Student: The target is a tetratricopeptide repeat protein from Clostridium.

Target sequence: MGFLLNNDGENDFLLADTYSKDDIFWITLRGLISKGKIDEAEDMLFKEAEKNPSMEIYEIGEKMYSLLANKSEEELKKYNFSKEEIDLGLEDLKRLIDKHSL

Starting nanobody sequence: QLQLVETGGGLVKPGGSLRLSCVVSGFISLRRPWAWVRQAPGKELEWVSTIWILFDETYYEDSVRGRFTISTDNAKNTLYLQMSSLKPEDTAVYYCARSGGADYYDVDYFDPWGQGTQVTVSS

Predicted structure:
């Protein structure tokens, strides 16, 4: 969320969306993870990385896996996930992005 | 919560064909490999085939290469094994499973598993 701050007195009444496409994508992934939909979040990330490989998408993946790394092993197991899969997921993401950058 | 259910097994004559289906209760993840594994009576689990959708890669155990084809229909959340030129030695319970590791053939790292479907190839 953002504001048009160039005019005095207008920031209270105008909300300009300053979120980038990447910011909205990250918010969506975070929302899925908060609902325990980890496999769905991974699938969305990897579909986007396949379509639009970039360092920006890899960085979003790092943020997602960092969020998962902060969860306990017990919580991850509840969603059929493990901490070992974090390193494998980052490795797979890099492989996918490298495959498409040739 | 992820559940896998195999169907399509049965009795078939040598040289015949069957298509096995595995319906996934959630969805078929693109990143994680999906596999078929079989167990003949009195034998160890034997890896049969793996598909890695994300990388468009398929792998087959040597004895089934050219006769079996693994595929998916993501709209139906279903993994398939099309079996042709069936032989008596293909007789087994066939399971679908999700791979949790880097190796696409190591059954010790597969989780979860379906309940299995019986395939019997007999005159």
């Amino acid at each position: 969320m953002g504001f048009l701050l160039n005019n005095d007195g207008e920031n209270d009444f105008l909300l300009a969306d300053t979120y980038s496409k990447d910011d909205i994508f990250w918010i969506t992934l975070r929302g899925l993870i908060s609902k325990g939909k980890i496999d769905e979040a991974e699938d969305m990330l990897f579909k986007e990385a396949e379509k639009n490989p970039s360092m920006e998408i890899y960085e979003i993946g790092e943020k997602m896996y960092s969020l998962l790394a902060n969860k306990s092993e017990e919580e991850l197991k509840k969603y059929n996930f493990s901490k070992e899969e974090i390193d494998l997921g980052l490795e797979d993401l890099k492989r996918l992005i490298d495959k498409h950058s040739l | 919560q992820l559940q896998l259910v195999e169907t399509g097994g049965g009795l078939v004559k040598p040289g015949g064909s069957l298509r096995l289906s595995c319906v996934v209760s959630g969805f078929i993840s693109l990143r994680r490999p999906w596999a078929w594994v079989r167990q003949a009576p009195g034998k160890e689990l034997e890896w049969v085939s793996t598909i890695w959708i994300l990388f468009d890669e398929t792998y087959y155990e040597d004895s089934v290469r050219g006769r079996f084809t693994i595929s998916t229909d993501n709209a139906k959340n279903t993994l398939y094994l099309q079996m042709s030129s069936l032989k008596p030695e293909d007789t087994a319970v066939y399971y679908c499973a999700r791979s949790g590791g880097a190796d696409y053939y190591d059954v010790d790292y597969f989780d979860p598993w379906g309940q299995g479907t019986q395939v019997t190839v007999s005159s």

Tutor: Every structure and effect described here is a computed prediction rather than a measurement.

Student: Numbering sequentially along each chain, does the nanobody's Phe55Tyr variant outperform the starting design, our reference?

Tutor: No, it is predicted to underperform. Phe55, in CDR2, rests against the target's Asp92, Arg95 and Leu96, whereas the tyrosine variant cannot be placed reliably on the target. The added hydroxyl may be unwelcome beside the nonpolar Leu96.

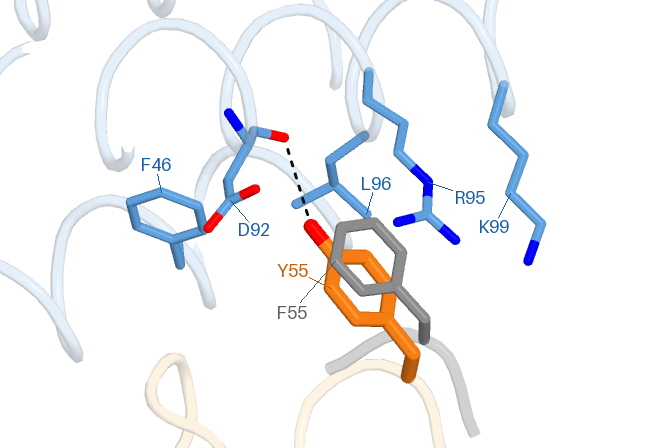
Phe55Tyr, with the old side chain gray, the new one orange, and target residues including Asp92, Arg95 and Leu96 blue. Each close-up shows one of several predicted models, with close polar atoms joined by dashes; a bond that most other predictions lack is treated as absent in the text.

Student: Would Leu30Pro make the nanobody bind any differently from the reference?

Tutor: Yes, more weakly, by prediction. Leu30, in CDR1, lies against the target's Asp43 and Lys47, and its backbone hydrogen-bonds to Asp43. The variant has no dependable pose. Proline lacks an amide hydrogen and restricts the backbone, so it plausibly disrupts that bond.

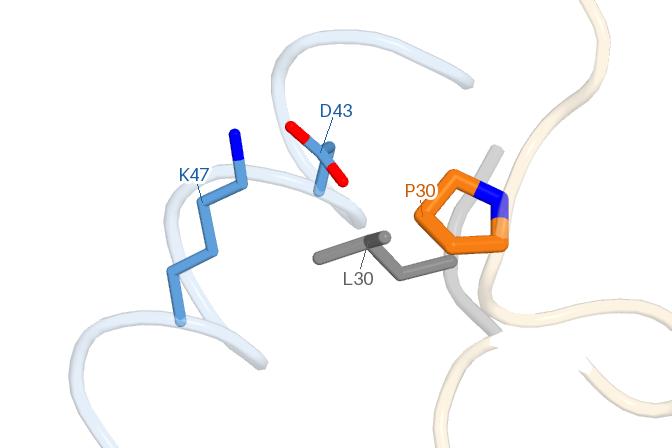
Leu30Pro beside target Asp43 and Lys47.

Student: I'm curious whether Phe55Leu holds the target more firmly than the reference does.

Tutor: No, less firmly, as modelled. The ring's contacts with target Asp92, Arg95 and Leu96 give way to an uncertain arrangement. Leucine is still hydrophobic, which suggests that the ring's size or flatness matters too.

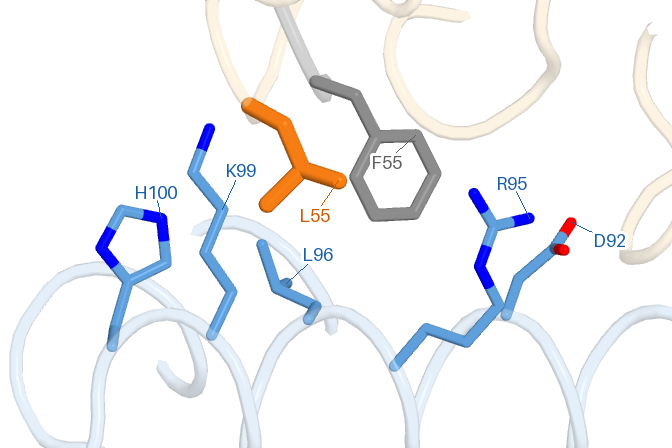
Phe55Leu with target Asp92, Arg95, Leu96 and Lys99.

Student: Characterise the effect of Arg31Ala on binding.

Tutor: Unfavourable: predicted binding suffers. Arg31, in CDR1, forms salt bridges with the target's Glu42, Glu85 and Asp92 and leans on its Phe46 and Gly89. The alanine variant finds no clear placement, probably because a methyl group offers neither the charge nor the reach for this acidic patch.

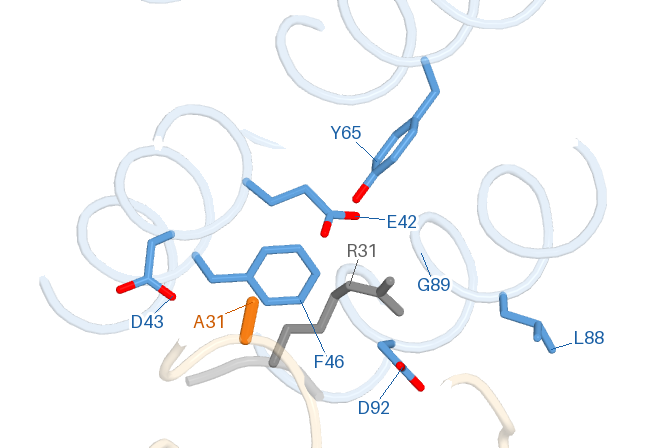
Arg31Ala with target Glu42, Phe46, Gly89 and Asp92.

Student: Does the Arg98Glu variant outperform the reference?

Tutor: No, it underperforms in the prediction. Arg98, in CDR3, makes a salt bridge with the target's Asp39, and with glutamate the complex is poorly defined. Reversing the charge likely turns an attraction into a repulsion.

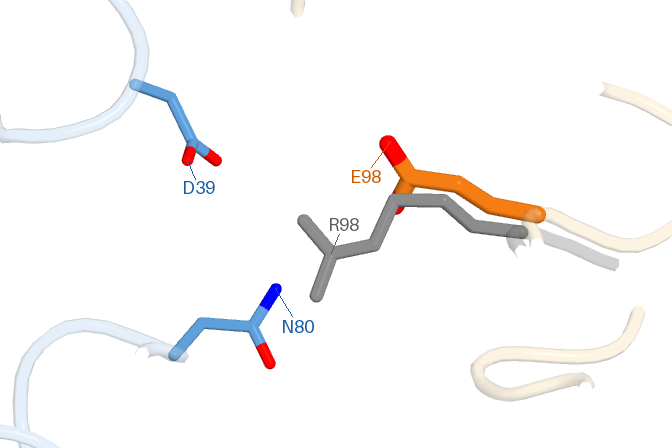
Arg98Glu near target Asp39 and Asn80.

Student: Would Asp103Ser leave the nanobody binding any differently?

Tutor: No, predicted binding is essentially the same. Neither aspartate nor serine at this CDR3 position keeps a consistent contact with the target, which may be why removing the charge matters so little. The starting design remains the reference.

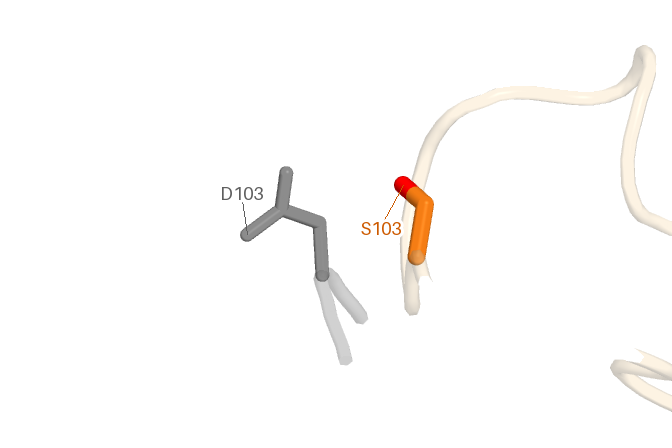
Asp103Ser, with no target residue close enough to be drawn.

Student: I wonder whether Ser29Trp gives a firmer hold on the target.

Tutor: No, the expected hold is less firm. Ser29, in CDR1, only grazes the target's Asp43, and the tryptophan variant has no trustworthy pose. So large a ring may crowd the loop or the target's surface.

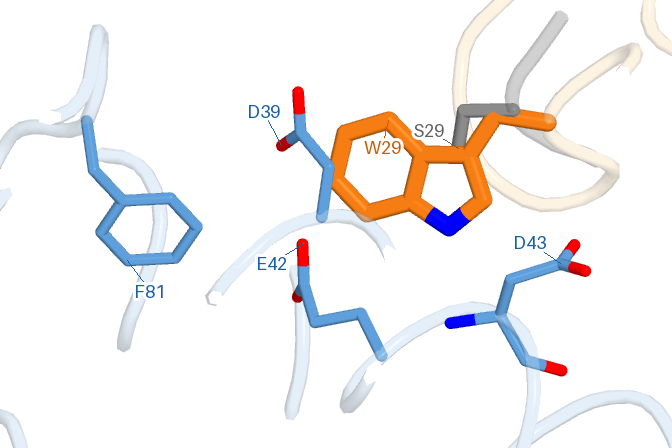
Ser29Trp with target Asp39, Glu42, Asp43 and Phe81.

Student: How would you characterise the effect of Leu54Ile?

Tutor: Favourable: predicted binding improves, and this variant becomes the reference. Leucine and isoleucine at this CDR2 position both sit against the target's Phe46 and Leu96, so the contacts alone don't explain the gain. Branching closer to the backbone may fit that hydrophobic patch better.

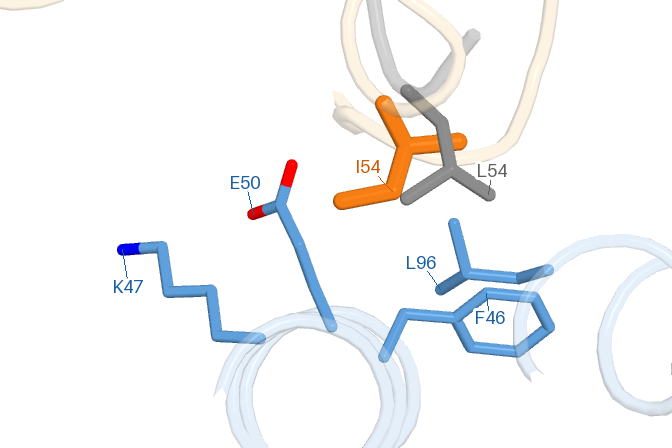
Leu54Ile with target Phe46, Lys47, Glu50 and Leu96.

Student: Does Ile54Glu outperform this new reference?

Tutor: No, it is predicted to underperform by a wide margin. Isoleucine covers target Phe46 and Leu96, while the glutamate variant cannot be positioned with confidence. Burying a carboxylate there is probably costly, and the target's nearby Glu50 may repel it.

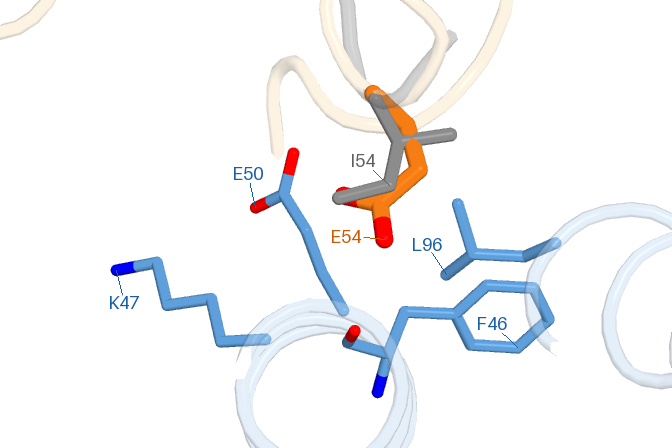
Ile54Glu, laid onto the earlier design's pose, with target Phe46, Glu50 and Leu96.

Student: Would Ile54Phe bind any differently from the reference?

Tutor: Yes, far more weakly, as computed. Isoleucine's fit against target Phe46 and Leu96 is replaced by no settled arrangement. Hydrophobicity alone seems insufficient here, and the ring may be too bulky or awkwardly shaped.

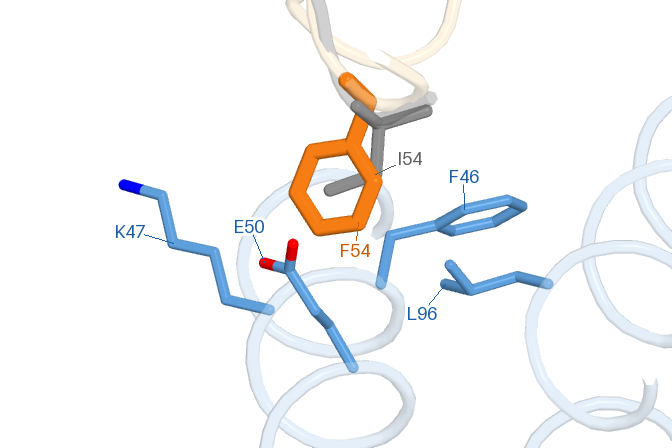
Ile54Phe with target Phe46, Lys47, Glu50 and Leu96.

Student: With Ile54 in place, I'm curious whether Phe55Tyr holds the target more firmly.

Tutor: No, much less firmly in the prediction. In this reference, Phe55 touches target Asp92, Arg95 and Leu96 and also makes a backbone hydrogen bond to Lys99. Tyrosine again leaves the pose uncertain, so the hydroxyl appears poorly tolerated with either neighbour at position 54.

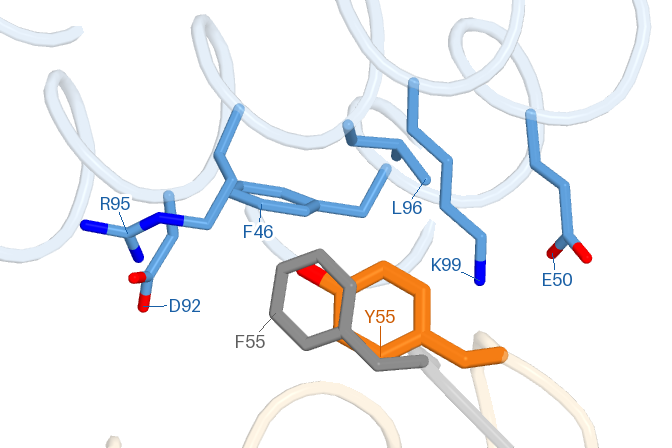
Phe55Tyr with target Asp92, Arg95, Leu96 and Lys99.

Student: Characterise the effect of the Ser29Thr mutation.

Tutor: Neutral: modelled binding is about the same. Serine brushes the target's Asp43, whereas threonine rests against its Asp39. A small polar side chain seems to be accommodated, but the new contact brings no evident benefit, and the reference keeps Ser29.

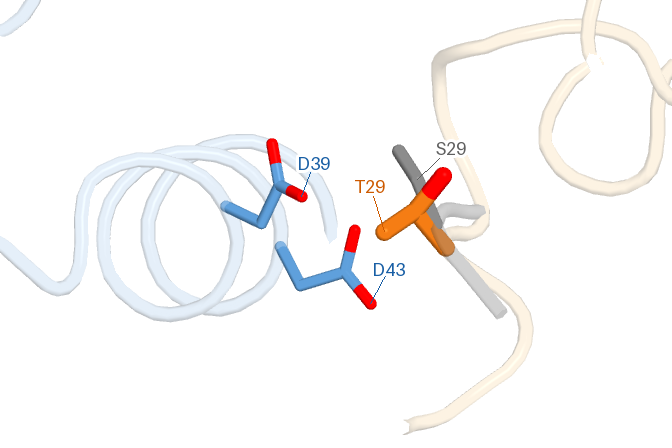
Ser29Thr beside target Asp39 and Asp43.

Student: Does Phe55Leu outperform the reference now that it carries Ile54?

Tutor: No, it is again expected to underperform. Leucine keeps the contact with target Leu96 and the backbone hydrogen bond to Lys99, but loses Asp92 and Arg95. Elsewhere, the nanobody's Ile54 loses its packing against target Leu96, and Arg31 its packing against target Glu42. The ring may therefore help seat other interface residues as well.

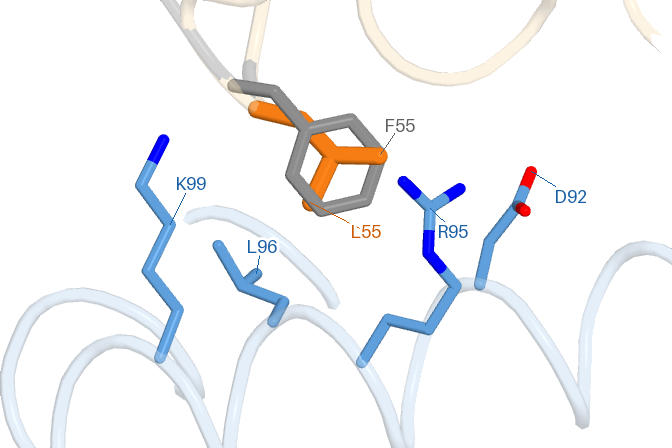
Phe55Leu with target Asp92, Arg95, Leu96 and Lys99.

Student: Would Arg31Lys make the nanobody bind any differently?

Tutor: Yes, more strongly, by prediction, so Lys31 joins Ile54 in the reference. Lysine keeps arginine's salt bridges to target Glu42 and Asp92 and its contact with Phe46. It gives up Gly89 and adds a backbone hydrogen bond to Asp43, while the nanobody's Trp52 now meets target Asp92. The slimmer charged group may let both loops settle better.

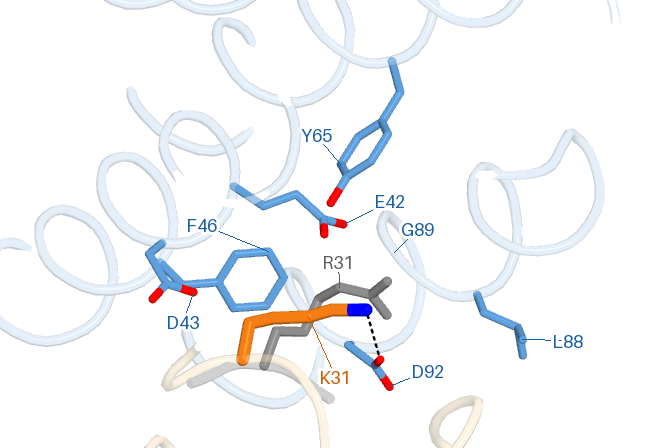
Arg31Lys with target Glu42, Asp43, Phe46, Gly89 and Asp92.

Student: I'd like to know whether Arg32His leaves the target more firmly bound than that reference does.

Tutor: Yes, more firmly, as modelled, and this step is carried forward too. Arg32, in CDR1, forms salt bridges with target Asp39 and Glu85, whereas histidine hydrogen-bonds to Glu85. The nanobody's Ile54 gains contact with target Glu50, and its Ser29 loses a hydrogen bond to target Asp43. These exchanges don't readily explain the improvement, though a more compact side chain may be easier to accommodate.

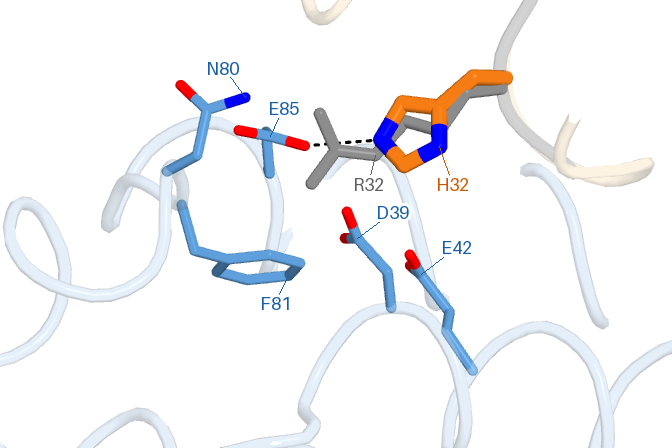
Arg32His with target Asp39, Glu42, Phe81 and Glu85.

Student: How would you characterise the effect of Lys31Asn?

Tutor: Strongly unfavourable: predicted binding suffers greatly. Lys31 bridges target Glu42 and Asp92, lies along Phe46 and bonds to Asp43 through the backbone. The asparagine variant has no reliable placement. Like alanine, it is short and uncharged, which supports a need for a long, positive side chain.

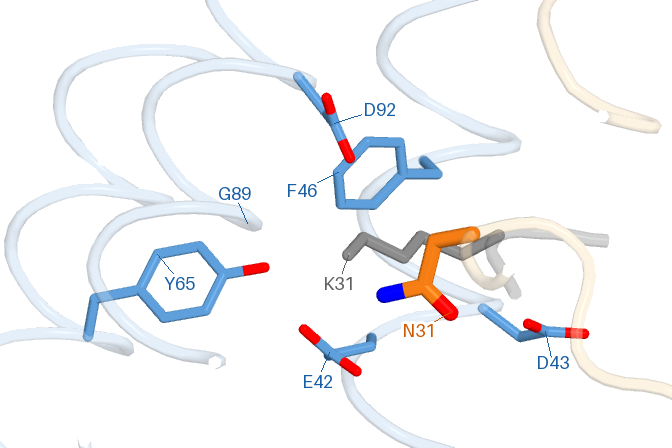
Lys31Asn with target Glu42, Asp43, Phe46 and Asp92.

Student: Does the Ile54Asp variant outperform the reference?

Tutor: No, it falls far short in the prediction. Ile54 nestles against target Phe46, Glu50 and Leu96, and with aspartate no convincing complex emerges. As with glutamate, a negative charge probably suits neither the hydrophobic patch nor the acid beside it.

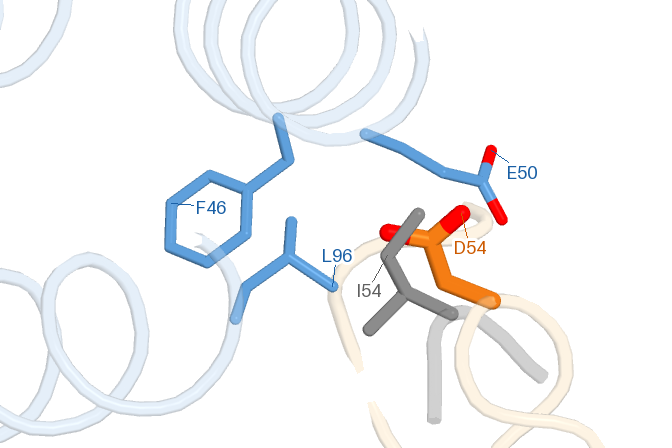
Ile54Asp, laid onto the earlier design's pose, with target Phe46, Glu50 and Leu96.

Student: Which design comes out best overall?

Tutor: The one carrying Leu54Ile, Arg31Lys and Arg32His. It is predicted to bind far better than the starting design, and its interface is modelled with confidence.

Final sequence: QLQLVETGGGLVKPGGSLRLSCVVSGFISLKHPWAWVRQAPGKELEWVSTIWIIFDETYYEDSVRGRFTISTDNAKNTLYLQMSSLKPEDTAVYYCARSGGADYYDVDYFDPWGQGTQVTVSS

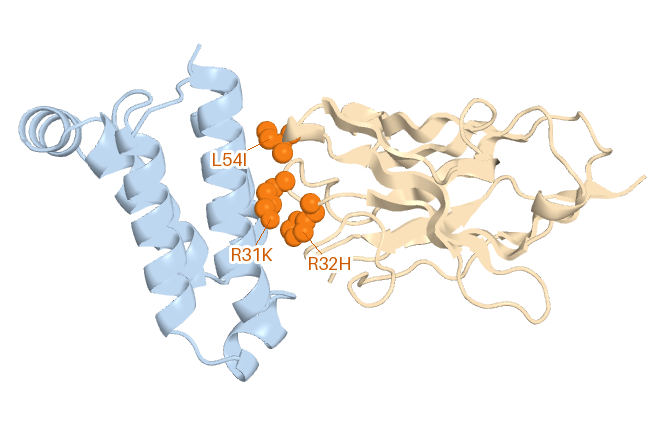
The whole final complex, with the target pale blue, the nanobody pale orange, and side chains that differ from the start as orange spheres.

Student: What does this target want from a binder?

Tutor: The predictions favour well-placed positive charge against its largely acidic helices, together with closely fitted hydrophobic side chains. At nanobody position 31, they prefer lysine, reaching target Glu42 and Asp92, even over arginine. With that lysine present, histidine at 32 beats arginine, so more salt bridges are not automatically better. Arg98 pairs with target Asp39, and Leu30 offers a backbone hydrogen bond to target Asp43.

In CDR2, they favour isoleucine at 54, against target Phe46 and Leu96, and phenylalanine at 55, across target Asp92, Arg95 and Leu96. The nanobody's Phe27, Trp52 and Ala102 add packing, and its Glu57 pairs with target Arg95, but no mutation tests these positions.

The predictions argue against acids at 54 or 98, phenylalanine at 54, tyrosine or leucine at 55, short neutral residues at 31, proline at 30, and tryptophan at 29, where a small side chain fares better.